Mutating a helical minibinder against human NUDT12

The target was the Nudix hydrolase domain of human NUDT12, an NAD-capped RNA hydrolase: PRVDPVVIMQVIHPDGTKCLLGRQKRFPPGMFTCLAGFIEPGETIEDAVRREVEEESGVKVGHVQYVACQPWPMPSSLMIGCLALAVSTEIKVDKNEIEDARWFTREQVLDVLTKGKQQAFFVPPSRAIAHQLIK

The starting design was a minibinder of 67 residues: DLIIKILYYSYYYIARIYMRIKEWYEKKAKGNKRIEKILENLEIILEWLKYLIASARLLSRWIRQNA

Predicted complex (target, then binder):
Amino acid sequence: PRVDPVVIMQVIHPDGTKCLLGRQKRFPPGMFTCLAGFIEPGETIEDAVRREVEEESGVKVGHVQYVACQPWPMPSSLMIGCLALAVSTEIKVDKNEIEDARWFTREQVLDVLTKGKQQAFFVPPSRAIAHQLIK
Amino acid sequence: DLIIKILYYSYYYIARIYMRIKEWYEKKAKGNKRIEKILENLEIILEWLKYLIASARLLSRWIRQNA
């Protein structure tokens, strides 16, 4: 079986205190994730990260660093996790690609990771799963 | 992290269900639109979990390394 390469990248604001998260229209309300996209033919990992971030959010990325990968059996893919250092800060969302993108502070991210519901940008997955199934 | 583990468990549980339904669909239920819709919904949920888990891992790493 084939494994489709996907980059998923944490985009760090030039001041180092924020990261860029986005949401797709198909996501449950309030769900934000790191930006991600398929690697196009002929691209390096770094090329794909820079292209996807700029295409979706307008943010320009300089340095890209590999962090880790995560294979997924269904659908079969290899997610390549990267750190991406932004060199610009203006967000211009491409609505054809994503619904919204925002800079989140380190504290906002920590709150979501530790408490799960105090910030509206992560919806608990169990409720989102149930809602999708009954549709 | 505990949240990440719960999400990962959920992903593999749902993926297992998807695989069993898909296999049954191909063998005995091909063309059934209700089954096709169920498979589509499960695929969407699996995509959400993939992005959510991968994002949580990157974000958790960032928080721990820069705290």
């Amino acid at each position: 079986p084939r494994v489709d390469p996907v980059v998923i990248m944490q985009v760090i604001h030039p001041d180092g205190t924020k990261c860029l998260l986005g949401r797709q229209k198909r996501f449950p309300p309030g769900m934000f994730t790191c930006l991600a996209g398929f690697i196009e033919p002929g691209e390096t990992i770094e090329d794909a990260v820079r292209r996807e971030v700029e295409e979706e959010s307008g943010v320009k990325v300089g340095h890209v660093q590999y962090v880790a990968c995560q294979p997924w059996p269904m659908p079969s893919s290899l997610m390549i996790g990267c750190l991406a250092l932004a060199v610009s800060t203006e967000i211009k969302v491409d609505k054809n690609e994503i619904e919204d993108a925002r800079w989140f502070t380190r504290e906002q991210v920590l709150d979501v990771l530790t408490k799960g519901k105090q910030q509206a940008f992560f919806v608990p997955p169990s409720r989102a799963i149930a809602h999708q199934l009954i549709k | 992290d505990l949240i990440i583990k719960i999400l990962y468990y959920s992903y593999y549980y749902i993926a297992r269900i998807y695989m069993r339904i898909k296999e049954w669909y191909e063998k005995k239920a091909k063309g059934n639109k209700r089954i096709e819709k169920i498979l589509e919904n499960l695929e969407i949920i699996l995509e959400w979990l993939k992005y959510l888990i991968a994002s949580a891992r990157l974000l958790s790493r960032w928080i721990r390394q820069n705290a």

Every structure here was predicted, and every effect on binding was judged from those predictions rather than measured.

The binder's second helix lay across the target's strands, setting Ala54, Ser55, Leu58 and Leu59 against a surface that included target Ile8, Gln10, Cys34 and Val67. Farther along, binder Trp62 and Ile63 met a target helix at Arg106 and Val109. The binder's first helix rested several tyrosines on target Trp72, Pro73 and Met74. Each variant was made from the best design so far, called the parent.

Variant 1. Binder Arg61, which lay against target Val67, was changed to His. By prediction, the mutant should bind about as well as the parent, and it was not kept. His61 made no consistent target contact, suggesting that the arginine's touch on Val67 contributed little.

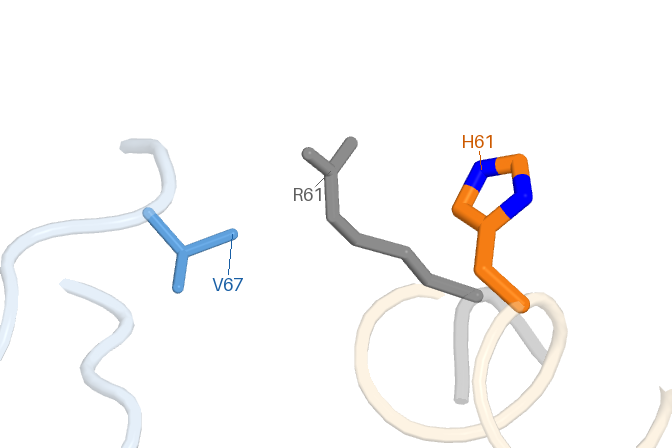
Arg61 to His beside target Val67, with the old side chain in gray, the new one in orange and the target in blue. Throughout, dashed lines are the polar contacts of just the one model drawn; the text counts only contacts that most of the models share.

Variant 2. Three mutations came together: Ala15 to Ile, Arg57 to Lys and Arg61 to Phe. Ala15 had grazed target Met74, Arg57 had hydrogen-bonded to target Gln70, and Arg61 had rested on target Val67. Predicted binding strength was probably lower than for the parent, which stayed. Each new residue kept its predecessor's partner, but binder Ala54 lost target Ile8 and binder Trp62 lost target Val109. The added bulk at position 15 may have unsettled the fit, though no mutation was tested alone.

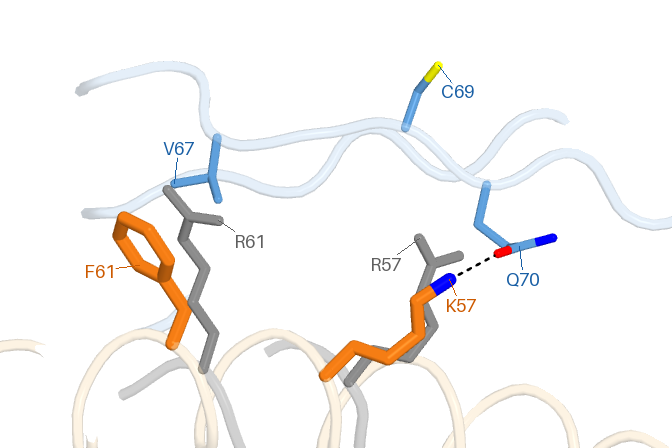
Arg57 to Lys and Arg61 to Phe, with target Val67, Cys69 and Gln70.

Variant 3. Ile3, near the start of the binder's first helix and only brushing target Leu113, became His. Modelled target engagement improved, and this variant became the parent. His3 found no lasting partner, and binder Leu58 lost its contact with target Cys34. A polar side chain may suit this peripheral position better than a greasy one, but the contacts did not explain the gain.

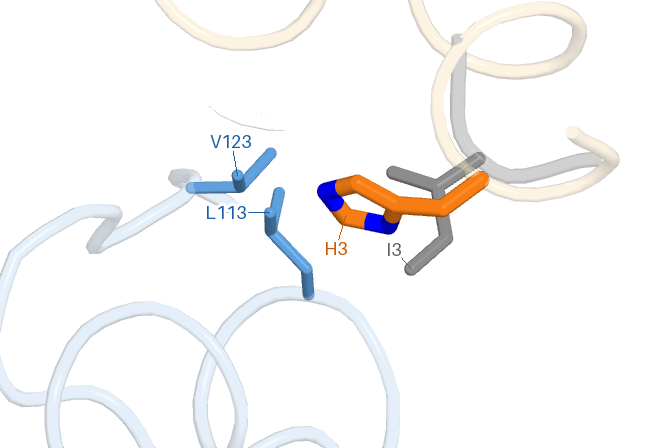
Ile3 to His, with target Leu113 and Val123.

Variant 4. Binder Ile21, which had no regular contact with the target, was shortened to Val. The binder bearing Val21 performed like the parent in the predictions and was set aside. The valine reached target Ile134, while hydrogen bonds to target Arg26 and Gln70 disappeared elsewhere. These changes may have offset one another or simply mattered little.

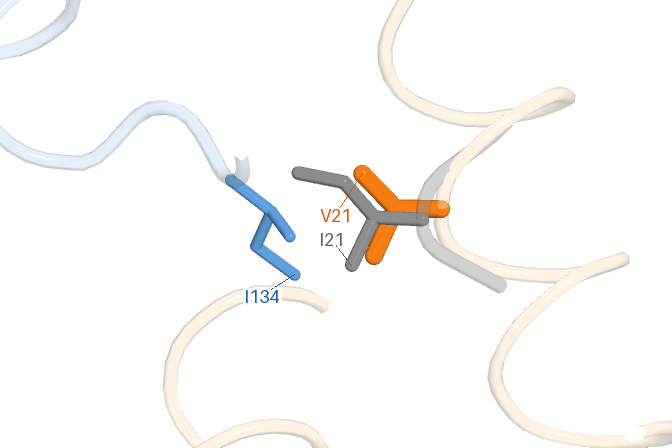
Ile21 to Val, with target Ile134.

Variant 5. This variant combined Tyr11 to Gln, Ile38 to Gln and Leu58 to Tyr. Tyr11 had covered target Trp72 and Pro73 and hydrogen-bonded to the backbone of Met74. Ile38 had skimmed target Leu133, and Leu58 had nestled against target Ile8, Val67 and Gly81. The set appeared severely detrimental to predicted binding and was dropped. The binder could no longer be placed reliably, so there were no new contacts to read. Tyrosine may have been too large for the leucine's seat on the strands, or losing the ring at position 11 may have been costly.

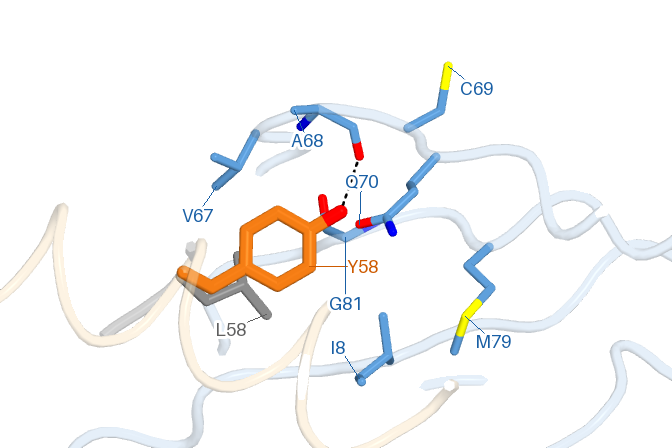
Leu58 to Tyr, with target Ile8, Val67, Gly81 and neighboring strand residues.

Variant 6. The mutations were Ile17 to Tyr, Ile44 to Arg and Ile53 to Thr. Of these isoleucines, only Ile53 had a steady partner, target Trp72. The mutant would be expected to bind much as the parent did, so the parent stood. Thr53 still met Trp72, Tyr17 hydrogen-bonded to target His131, and Arg44 stayed free. The binder shifted, gaining contacts around target Leu113 while its Tyr8 and Tyr11 left Trp72, perhaps an even trade.

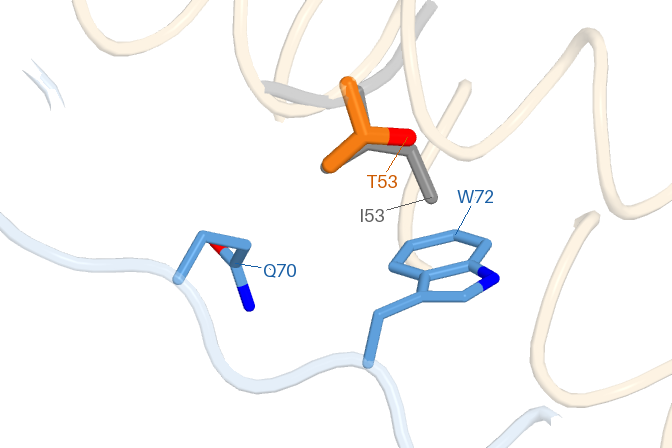
Ile53 to Thr, with target Gln70 and Trp72.

Variant 7. Asp1 to Pro and Glu36 to Lys accompanied His3 to Ile, a return to the starting residue. None of the outgoing residues had consistently touched the target. Computed binding strength was lower than for the parent, and the set was discarded. Ile3 packed against target Leu113, Pro1 grazed it, and Lys36 had no partner. Elsewhere, binder Tyr8 and Tyr12 lost target Trp72 and Pro73, respectively. The result fitted the earlier preference for His3, although the two charge changes could also have contributed.

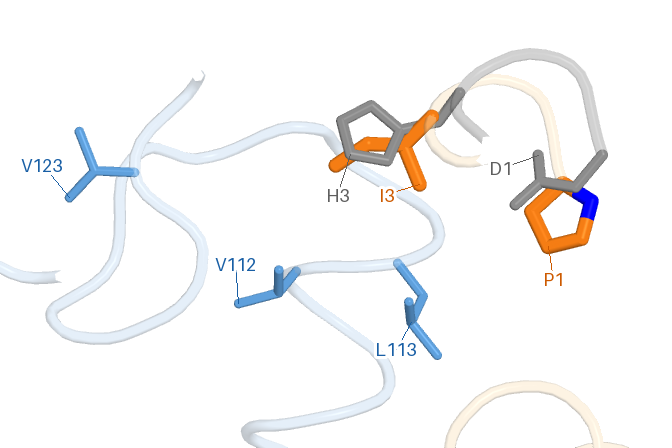
His3 to Ile and Asp1 to Pro, with target Val112, Leu113 and Val123.

Variant 8. Gln65, near the binder's C terminus and without a stable target contact, became Asn. Predicted engagement was comparable to the parent's, and Gln65 was retained. Asn65 also had no partner, so shortening this amide probably changed little that the target could sense.

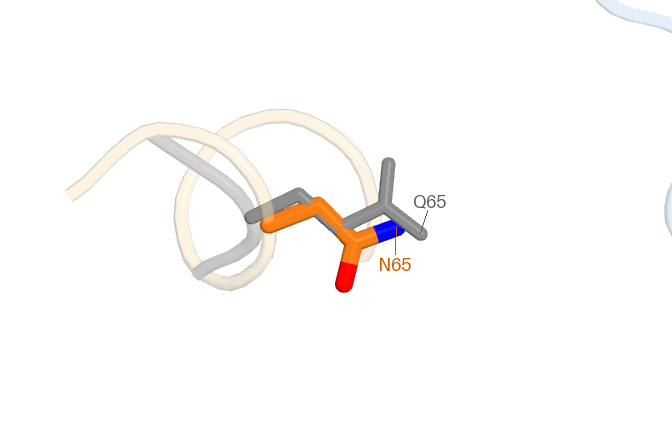
Gln65 to Asn, with no target residue near enough to show.

Variant 9. Binder Ser55 was changed to Thr. The serine had sat against target Thr33 and Cys34, hydrogen-bonding to the latter's backbone. The binder bearing Thr55 slightly outperformed the parent in the predictions and replaced it. Threonine preserved those interactions and also reached target Phe122. Its extra methyl group likely added nonpolar packing without sacrificing the hydroxyl.

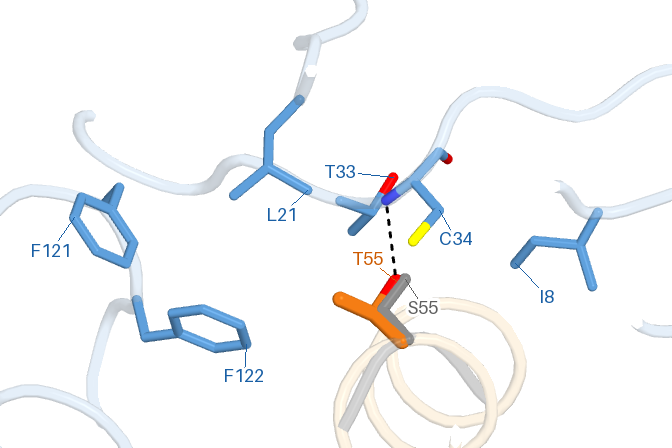
Ser55 to Thr, with target Ile8, Leu21, Thr33, Cys34, Phe121 and Phe122.

Variant 10. Lys50 to Asn, Tyr51 to Gln and Trp62 to Glu were made together. Lys50 had touched target Trp72 and Met79 and hydrogen-bonded to Ser77, while Tyr51 had met target Phe27, Thr33 and Met79. Trp62 had spread across target Gln10, Ile12, Thr17, Lys18, Cys19, Arg106 and Val109. The combination appeared detrimental to modelled binding and was not adopted. Asn50 kept the packing but lost the hydrogen bond. Gln51 retained only target Thr33 and Glu62 only target Gln10, each with a new hydrogen bond. Losing the broad tryptophan ring was a plausible cause, but its effect was not isolated.

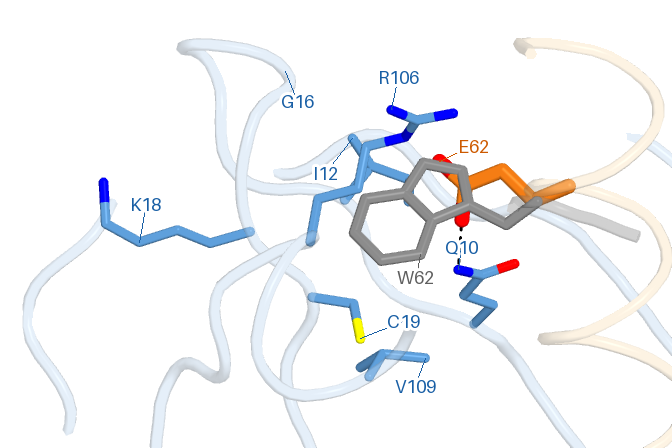
Trp62 to Glu, with target Gln10, Ile12, Gly16, Lys18, Cys19, Arg106 and Val109.

Variant 11. Binder Arg57, a hydrogen-bond donor to target Gln70, became Ile. According to the model, this mutant should bind about as avidly as the parent, which was retained. Ile57 had no persistent contact, and binder Tyr8 also lost its hydrogen bond to Gln70. Such bonds may be worth little here, perhaps because water can replace them.

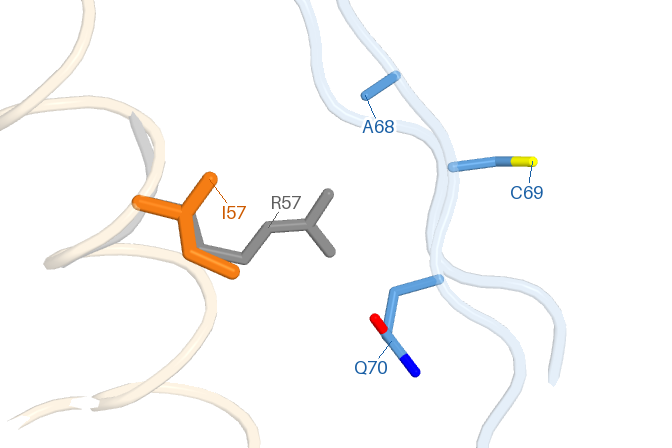
Arg57 to Ile, with target Ala68, Cys69 and Gln70.

Variant 12. The mutations were Tyr51 to Lys, Ala54 to Met and Asn66 to Ser. Tyr51 had lain against target Phe27, Thr33 and Met79, Ala54 had touched target Ile8 and Met79, and Asn66 had no steady partner. Predicted binding strength was higher than for the parent, so all three were carried forward. Lys51 kept target Phe27 and Thr33, Met54 added target Gln70 to the alanine's contacts, and Ser66 met target Arg106. The flexible methionine may have filled space left over the strands, though the credit belonged to the set.

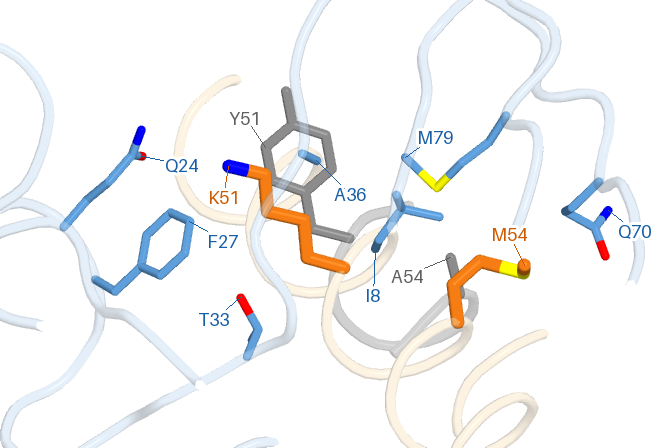
Tyr51 to Lys and Ala54 to Met, with target Ile8, Gln24, Phe27, Thr33, Ala36, Gln70 and Met79.

Variant 13. This variant carried Met19 to Leu, Trp48 to Leu and Ala56 to Met. Met19 had leaned on target Met74, Trp48 had covered target Phe27, Pro28 and Met31, and Ala56 had just reached target Leu113. The binder bearing all three was computed to perform like the parent and was not kept. Leu19 only brushed Met74, Leu48 exchanged target Pro28 for Phe122, and Met56 settled against target Leu113 and Lys117. Packing gained in one place may have balanced packing lost in another.

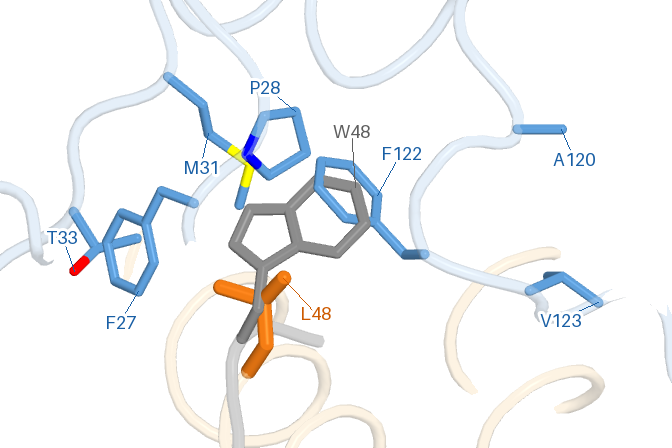
Trp48 to Leu, with target Phe27, Pro28, Met31, Phe122 and their neighbors.

Variant 14. Binder Lys51, which lay along target Phe27 and Thr33, became Thr. The mutation appeared inconsequential for predicted binding, and Lys51 stayed. Thr51 touched only Thr33, and the salt bridge between binder Glu47 and target Arg26 was lost. Either those lost interactions counted for little, or new contacts, such as binder Leu46 on target Met74, compensated.

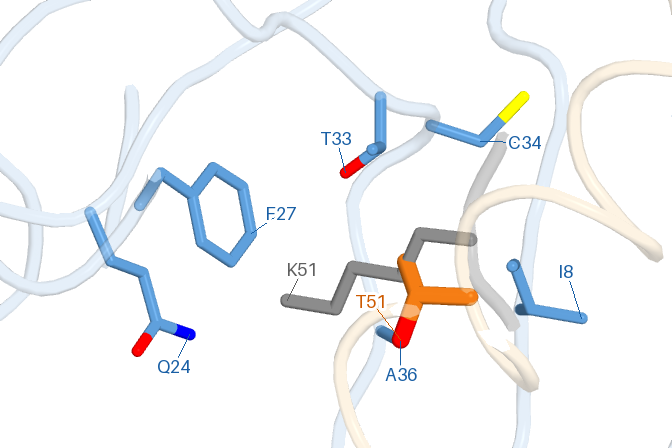
Lys51 to Thr, with target Ile8, Gln24, Phe27, Thr33, Cys34 and Ala36.

The best design was variant 12, which carried Ile3 to His, Tyr51 to Lys, Ala54 to Met, Ser55 to Thr and Asn66 to Ser. It was predicted to bind far better than the starting design, with a confidently modelled interface.

Its sequence was: DLHIKILYYSYYYIARIYMRIKEWYEKKAKGNKRIEKILENLEIILEWLKKLIMTARLLSRWIRQSA

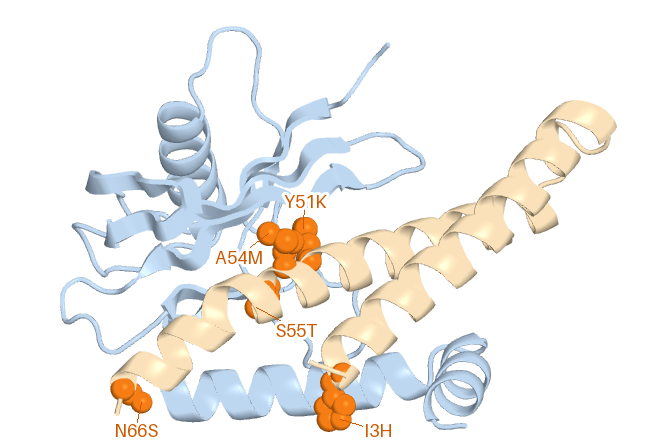
The final complex, with the target in pale blue, the binder in pale orange and side chains that differ from the start as orange spheres.

For this target, the predictions favored a helix with a largely nonpolar face fitted to the strands. Binder Met54 and Leu58 covered the area around target Ile8, while Thr55 supplied a small side chain that could both pack and hydrogen-bond to the backbone of target Cys34. Aromatic residues flanked this center: binder Trp62 between target Ile12 and Arg106, and binder Tyr8, Tyr11 and Tyr12 at target Trp72 and Pro73. At the edge, His was preferred to Ile at binder position 3, for reasons the contacts left open.

The predictions tolerated Thr at binder position 51, Ile at 57 and His at 61, even though contacts were lost. They disfavored a set that enlarged Leu58 and removed the Tyr11 ring, and another that replaced Trp62 with an acid. Those mutations were never tested singly, but the cautious course is to keep a medium-sized aliphatic residue at 58 and avoid trading the rings at 11 and 62 for smaller polar side chains.